The target was the peptidase C39-like domain-containing protein from Desulfatibacillum.

Target sequence: MKQPAPLAFWKQSKFNSCGPAVMMTALHELGMPGLSEKREMEIWKQVKHPFGLGSLPARMAIYAASQGVKVKFLHKNISPDHFKIYWKTPRKTLHKQLIRTYYETAKEAENNGLPTEHYQDEQEILDRLMETPGLRVIYLIIDDDGVLHFVLAREKDGRIVVMDPYYGRNNVFDLPDFQNRRFPAMVGYAILLSA

Starting nanobody, numbered sequentially along the chain: QVQLQESGGGSVQAGGSLTLSCAASGYTESILNMGWFRQAPGKENEGVAAITKRSGVTTYADSVKGRFTISRDNAKDTVYLRMNSLKPEDTAIYYCASLVWDEDERDFYFYWGQGTQVTVSS

This is the structural model for those sequences.
Amino acid sequence: MKQPAPLAFWKQSKFNSCGPAVMMTALHELGMPGLSEKREMEIWKQVKHPFGLGSLPARMAIYAASQGVKVKFLHKNISPDHFKIYWKTPRKTLHKQLIRTYYETAKEAENNGLPTEHYQDEQEILDRLMETPGLRVIYLIIDDDGVLHFVLAREKDGRIVVMDPYYGRNNVFDLPDFQNRRFPAMVGYAILLSA
Amino acid sequence: QVQLQESGGGSVQAGGSLTLSCAASGYTESILNMGWFRQAPGKENEGVAAITKRSGVTTYADSVKGRFTISRDNAKDTVYLRMNSLKPEDTAIYYCASLVWDEDERDFYFYWGQGTQVTVSS
């Protein structure tokens, strides 16, 4: 018997656990099955920011590589001193501090051999997502409330299916809708996963 | 195409042991994992155990941890499920399943065997 493997979803168990939630879901789809709070929390311990500020993109990429999937870590390589936050948020100081930590840990991981690419335009990642069958992309975004958040994207049937762990469901976008709703909010960190 | 053939099912008393086997044939190079699901009467399918082809990472359902062990012989494209300390609650049809990248469909597919019955008597 043969059937298409369904796309998975998972509602994050903790308000700061969106990183481990999308990582667990991606690994599940890439041949390492298991969706549970226990597994989510086990991943959380490996990727958590030391000061409880969510998940570090570089640690998420290192974790994925340790599980035996193919990984590419993408970031814009923008010095924290030149990073501009143009949207209004009551968390602007916290975001600057988080982005500095993301940059520093990304550079350390790259120097220690994490497969890394530097990119300039979010369209580059979207093109790769749409052109590479089976690719999973974990995006770091900032939502309308100024909250840094991870989502999981993959292409299916010419559409983009996004698992947002805040809601624990898959949302389907055509290309213009995805570009209009997500690109201005991208923070410039992404993790590309494949089998 | 990938084909899966289970064997090793049967009847045992509670506390007994069985070992299931699943041999894969066909385009086995595209296999990402192999594992076992089970369906008891009147219940939904439950994932039991899985092992990845490339890295050998195993996963288990909480209900079987410590009692069941999944292993594989990559040279034979075969996985084994050693089931110890069997309980009446383990009575089910056990299906071998595999996640496969299907080159023609350009997508992930599950392949399933026909199932093998395991019956555990009190």

All structures and effects on binding described here are a prediction model's plausible guesses, and none was measured.

The first round tested N33T in the nanobody's CDR1, and the variant came out far behind the starting design in the prediction. N33 had made a hydrogen bond to the backbone of target G31, whereas with threonine the nanobody could not be placed with confidence. Threonine holds its polar group closer to the main chain, so it may have reached the target poorly in this setting. The starting design remained the parent, the best design so far and the basis for the next substitution.

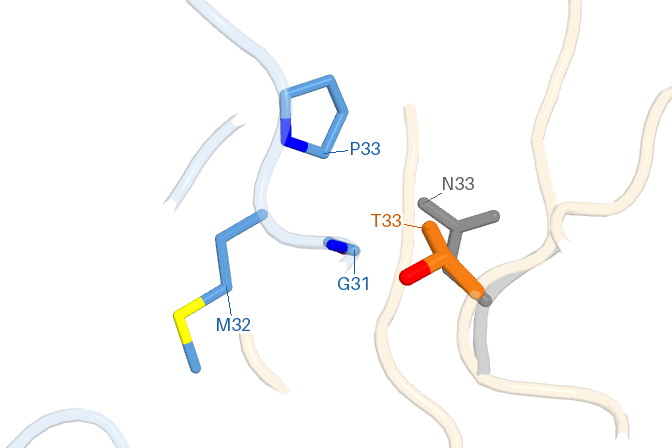
N33T overlaid on the parent's pose near target G31, M32 and P33, with the old side chain in gray, the new one in orange and target residues in blue. These views use one predicted model apiece and draw its polar contacts as dashes; the discussion ignores those that don't recur across predictions.

Round 2 made Y109F in CDR3, which fell behind in the prediction. The tyrosine had lain along target K2, Q3 and P4, and removing its hydroxyl left the binding mode uncertain. No hydrogen bond to the target had been seen for that hydroxyl, so the contacts did not explain the loss.

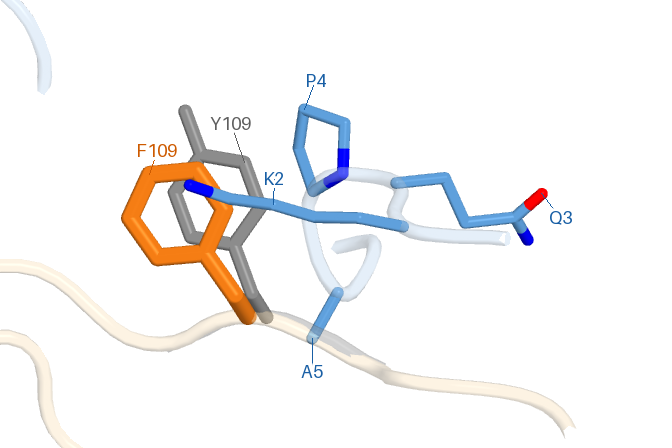
Y109F overlaid on the parent's pose beside target K2, Q3, P4 and A5.

With E105N, also in CDR3, round 3 landed far behind the parent. E105 had only grazed target K2, yet the variant had no reliable modelled position. Losing a negative charge near that lysine may have mattered, as may a change in loop shape, but so light a contact offered little evidence.

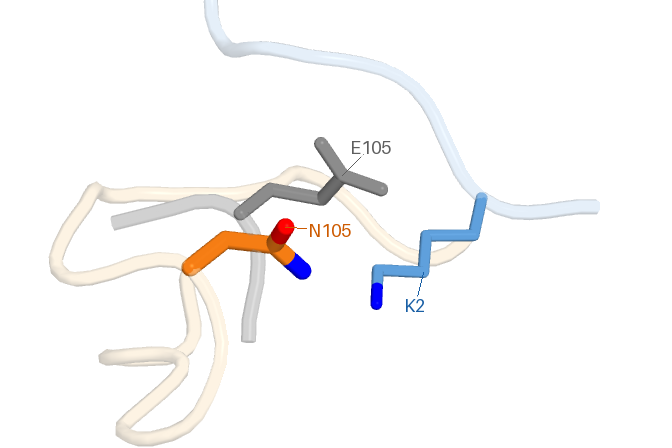
E105N shown with target K2.

Round 4 combined A50G and R54L in CDR2, and the prediction put the pair far behind. A50 had rested against target P33, and R54 had hydrogen-bonded to the backbone of target G68. Glycine removes the methyl contact, and a leucine side chain cannot donate a hydrogen bond. Either could explain why no convincing complex emerged.

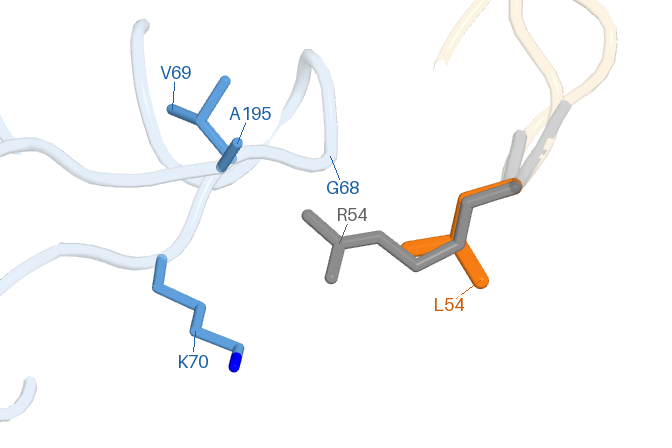
R54L overlaid on the parent's pose near target G68, V69, K70 and A195.

F108D and Y111K, paired in CDR3 for round 5, also came out far behind. F108 had nestled among target L30, G134 and R136 while its backbone bonded to that of target A5, and Y111 had leaned on target K2. The variant could not be positioned reliably. A carboxylate beside leucine and a lysine beside another lysine both looked unfavorable, though their effects could not be separated.

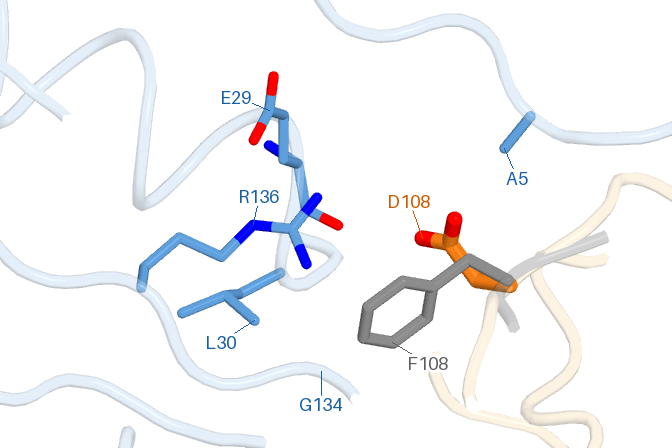
F108D overlaid on the parent's pose among target A5, E29, L30, G134 and R136.

Round 6 tried Y109W, which trailed the parent in the prediction. The tyrosine's contacts with target K2, Q3 and P4 gave way to an uncertain arrangement. Since phenylalanine had also lost, an aromatic ring alone seemed insufficient to replace tyrosine in this parent.

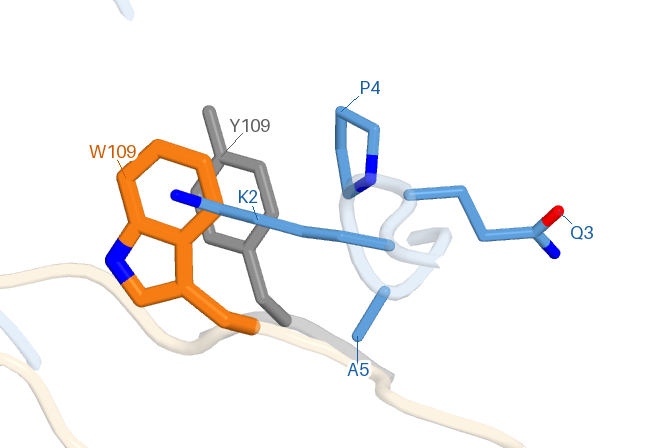
Y109W overlaid on the parent's pose beside target K2, Q3, P4 and A5.

In round 7, T52Q in CDR2 came out ahead in the prediction. Threonine had sat against target M32, while glutamine only brushed target G31 and M32. Elsewhere, nanobody V57 gained contact with target M32, and framework W112 with target K2. The benefit may therefore have come from how the surrounding interface settled. This variant became the parent.

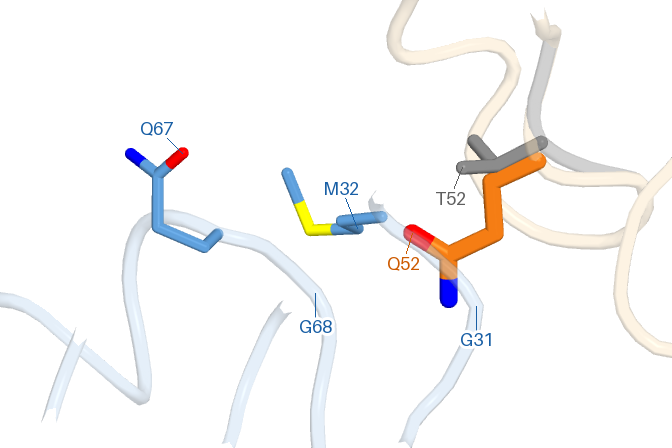
T52Q shown with target G31, M32, Q67 and G68.

Round 8 introduced N33Y and finished far behind the new parent. Asparagine had both touched target G31 and hydrogen-bonded to its backbone, but tyrosine yielded no trustworthy complex. A position so close to the target's main chain probably lacked room for a large ring.

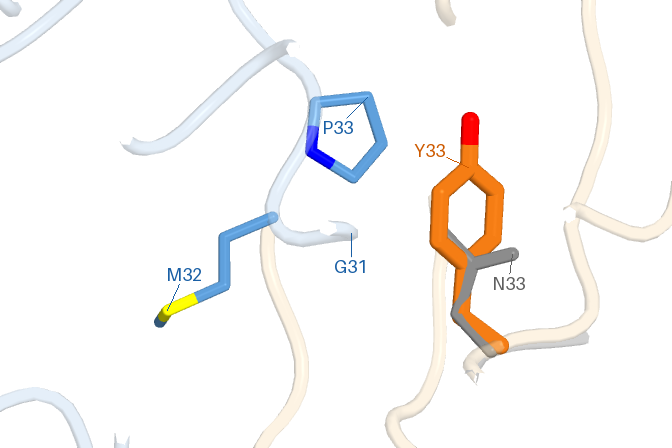
N33Y shown with target G31, M32 and P33.

The neighboring CDR1 substitution L32T, in round 9, dropped far behind in the prediction. Leucine had made a nonpolar contact with target A195, and with threonine the placement became doubtful. A shorter, partly polar side chain presumably covered that spot less well.

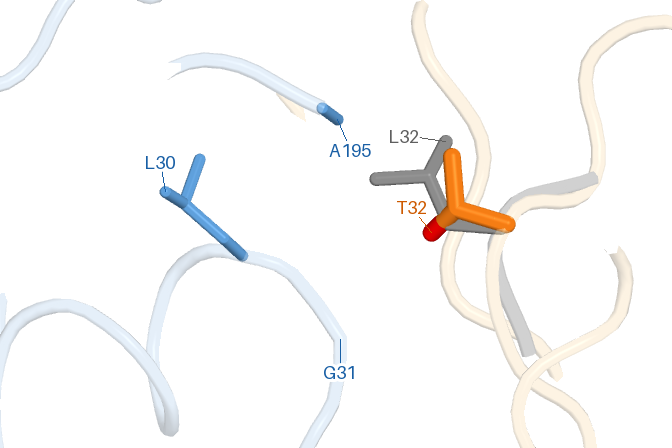
L32T overlaid on the parent's pose near target L30, G31 and A195.

Round 10 joined L32E with F108Y, and this design too ended far behind. In the parent, L32 had met target A195 and F108 had met target L30, G134 and R136, but the variant gave no dependable pose. Both substitutions added polarity to nonpolar side chains at the interface, so either might have been responsible.

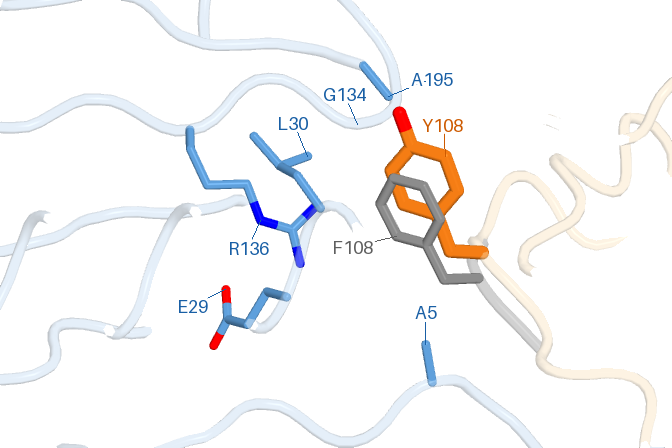
F108Y shown with target A5, E29, L30, G134, R136 and A195.

The prediction placed Y111R, the substitution of round 11, far behind. The tyrosine had lain against target K2, and with arginine the complex was poorly defined. An aromatic ring can sit comfortably along a lysine, whereas another positive charge may repel it. That reading also fitted the earlier pair containing Y111K.

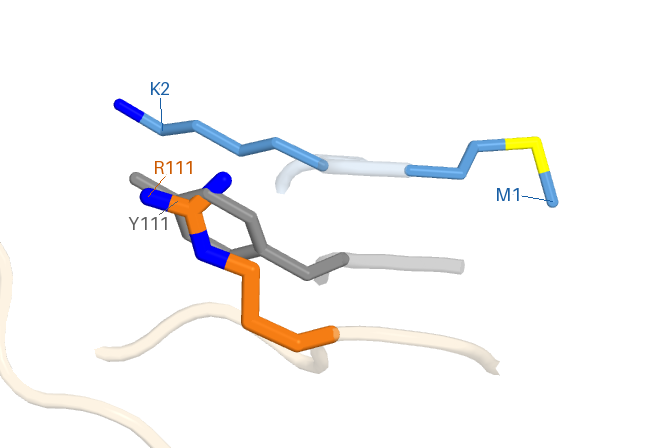
Y111R shown with target M1 and K2.

Round 12 made L32I, which moved ahead in the prediction. Isoleucine kept the contact with target A195. Nanobody R54 now touched target K70 and T59 touched target M32, while W112 lost its contacts with target K2 and Q3. Isoleucine retains leucine's size and nonpolar character but branches nearer the backbone, which may have shifted the fit toward CDR2. L32I was carried forward with T52Q.

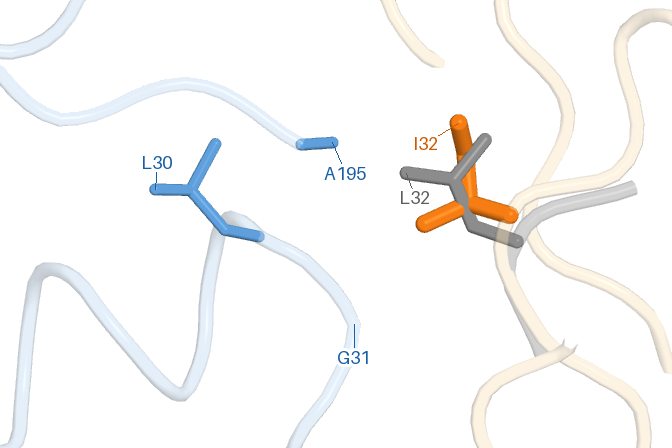
L32I shown with target L30, G31 and A195.

F110Y in CDR3 put round 13 ahead of its parent. The residue kept its main-chain hydrogen bond with target Q3 and its contact with target A5, but no longer lay against target P6. Nanobody T59 gained a hydrogen bond to the backbone of target P33, and V57 parted from target M32. The new hydroxyl had no evident partner, so the gain may have been indirect. F110Y joined the parent.

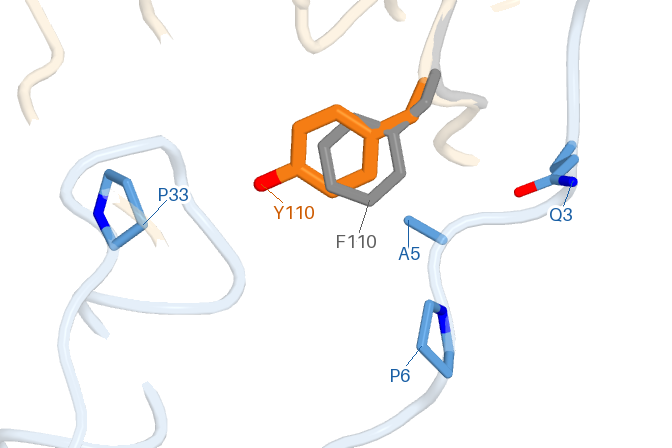
F110Y shown with target Q3, A5, P6 and P33.

Round 14 repeated N33T, now alongside L32I, T52Q and F110Y, and it came out ahead in the prediction. Like asparagine, threonine touched target G31 and hydrogen-bonded to its backbone. Nanobody F37, Q52 and V57 gained contacts with target P33, G68 and Q67, respectively, although T59 lost its bond to target P33. The intervening substitutions had perhaps seated the nanobody so that a shorter side chain sufficed. N33T was kept, and its reversal since round 1 showed how much an outcome can depend on the parent.

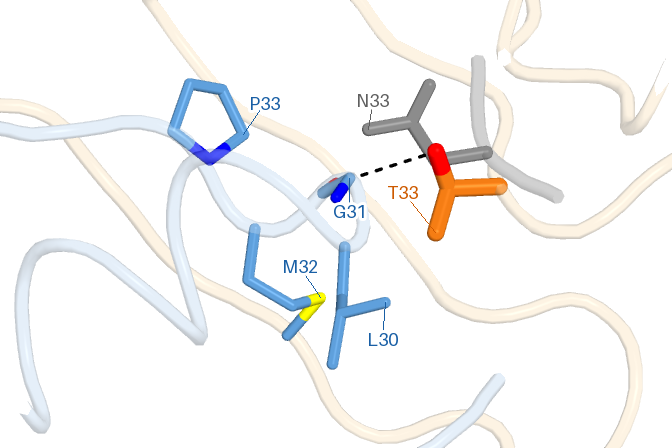
N33T shown with target L30, G31, M32 and P33.

In round 15, V57K in CDR2 fell behind. Valine had contacted target M32, Q67 and G68. Lysine kept the first two and added a hydrogen bond to the backbone of target S66. However, nanobody F37 and Q52 lost their contacts with target P33 and G68, and D62 lost a hydrogen bond to target S36. The new bond apparently did not repay these losses.

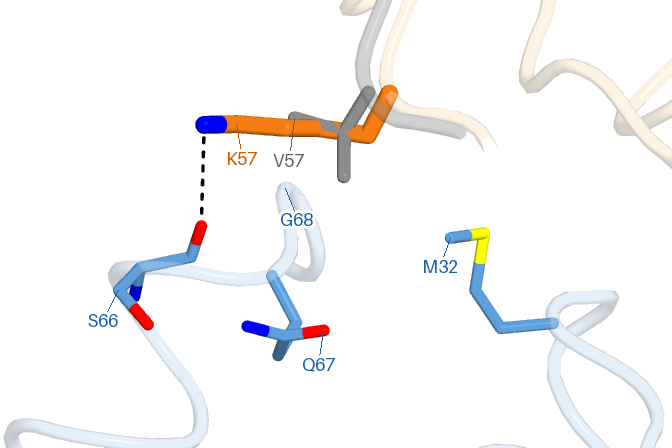
V57K shown with target M32, S66, Q67 and G68.

I32Y left round 16 far behind in the prediction. Isoleucine had fitted against target A195, while tyrosine produced no credible placement. Its bulk and its hydroxyl may both have been unwelcome at a site that had favored medium-sized aliphatic side chains.

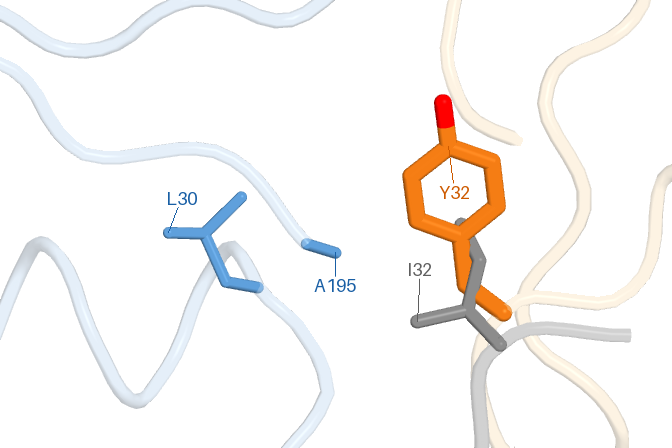
I32Y shown with target L30 and A195.

Round 17 tested I32F, which came out behind the parent. The ring reached target L30 and V69 as well as A195, and nanobody F108 also gained contact with target A195. Yet nanobody R54 lost both its hydrogen bond to target G68 and its contact with target K70. The larger side chain seemed to gain local contact at the expense of CDR2.

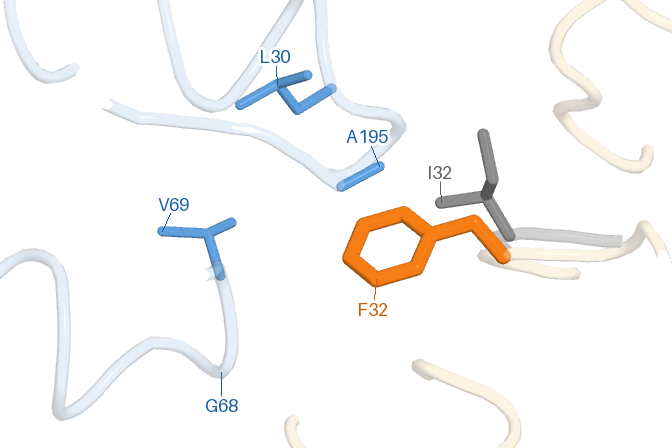
I32F shown with target L30, G68, V69 and A195.

Round 18 paired A50V with Y109F, and together they pulled ahead in the prediction. Valine stayed against target P33, and phenylalanine still ran along target K2, Q3 and P4. Nanobody R106 gained a salt bridge with target E155, while D62 lost its hydrogen bond to target S36. Valine may have covered the proline more fully. Still, A50V was never tested alone, and Y109F had lost alone only in a different parent, so neither could take the credit. Both were kept.

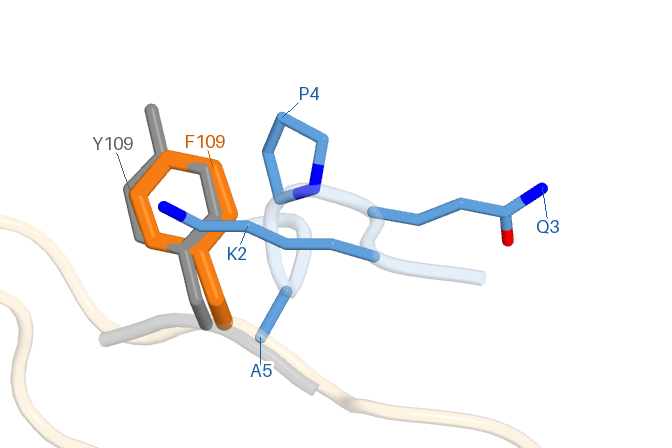
Y109F shown with target K2, Q3, P4 and A5.

The best design overall carried L32I, N33T, A50V, T52Q, Y109F and F110Y, and came out far ahead of the starting nanobody in the prediction, with a confidently modelled interface.

Final sequence: QVQLQESGGGSVQAGGSLTLSCAASGYTESIITMGWFRQAPGKENEGVAVIQKRSGVTTYADSVKGRFTISRDNAKDTVYLRMNSLKPEDTAIYYCASLVWDEDERDFFYYWGQGTQVTVSS

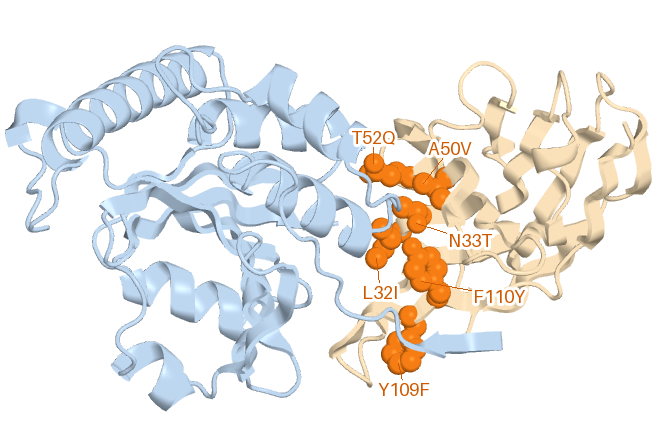
The final complex, with the target in pale blue, the nanobody in pale orange and the side chains that differ from the start as orange spheres.

Against this target, the predictions favored an aromatic stretch at nanobody positions 108 to 112, running along the target's first residues and held by main-chain hydrogen bonds from F108, Y110 and W112. Around it, nanobody D102, R106 and D107 formed salt bridges with target K2, E155 and K156, respectively, though these positions were never varied. In CDR1, the predictions preferred a medium-sized aliphatic residue at 32, isoleucine above all, against target A195, and a small hydrogen-bonding residue at 33 for the backbone of target G31. In CDR2, the favored design had valines at 50 and 57, with Q52 and R54 bonding to the backbone of target Q67 and G68.

The predictions disfavored polar or aromatic residues at nanobody position 32, tyrosine at 33, lysine at 57, asparagine at 105, tryptophan at 109 and positive charge at 111. Replacements of F108 and R54 lost as well, but were tested only in pairs. Threonine at 33 and phenylalanine at 109 came out ahead only in the company of other substitutions.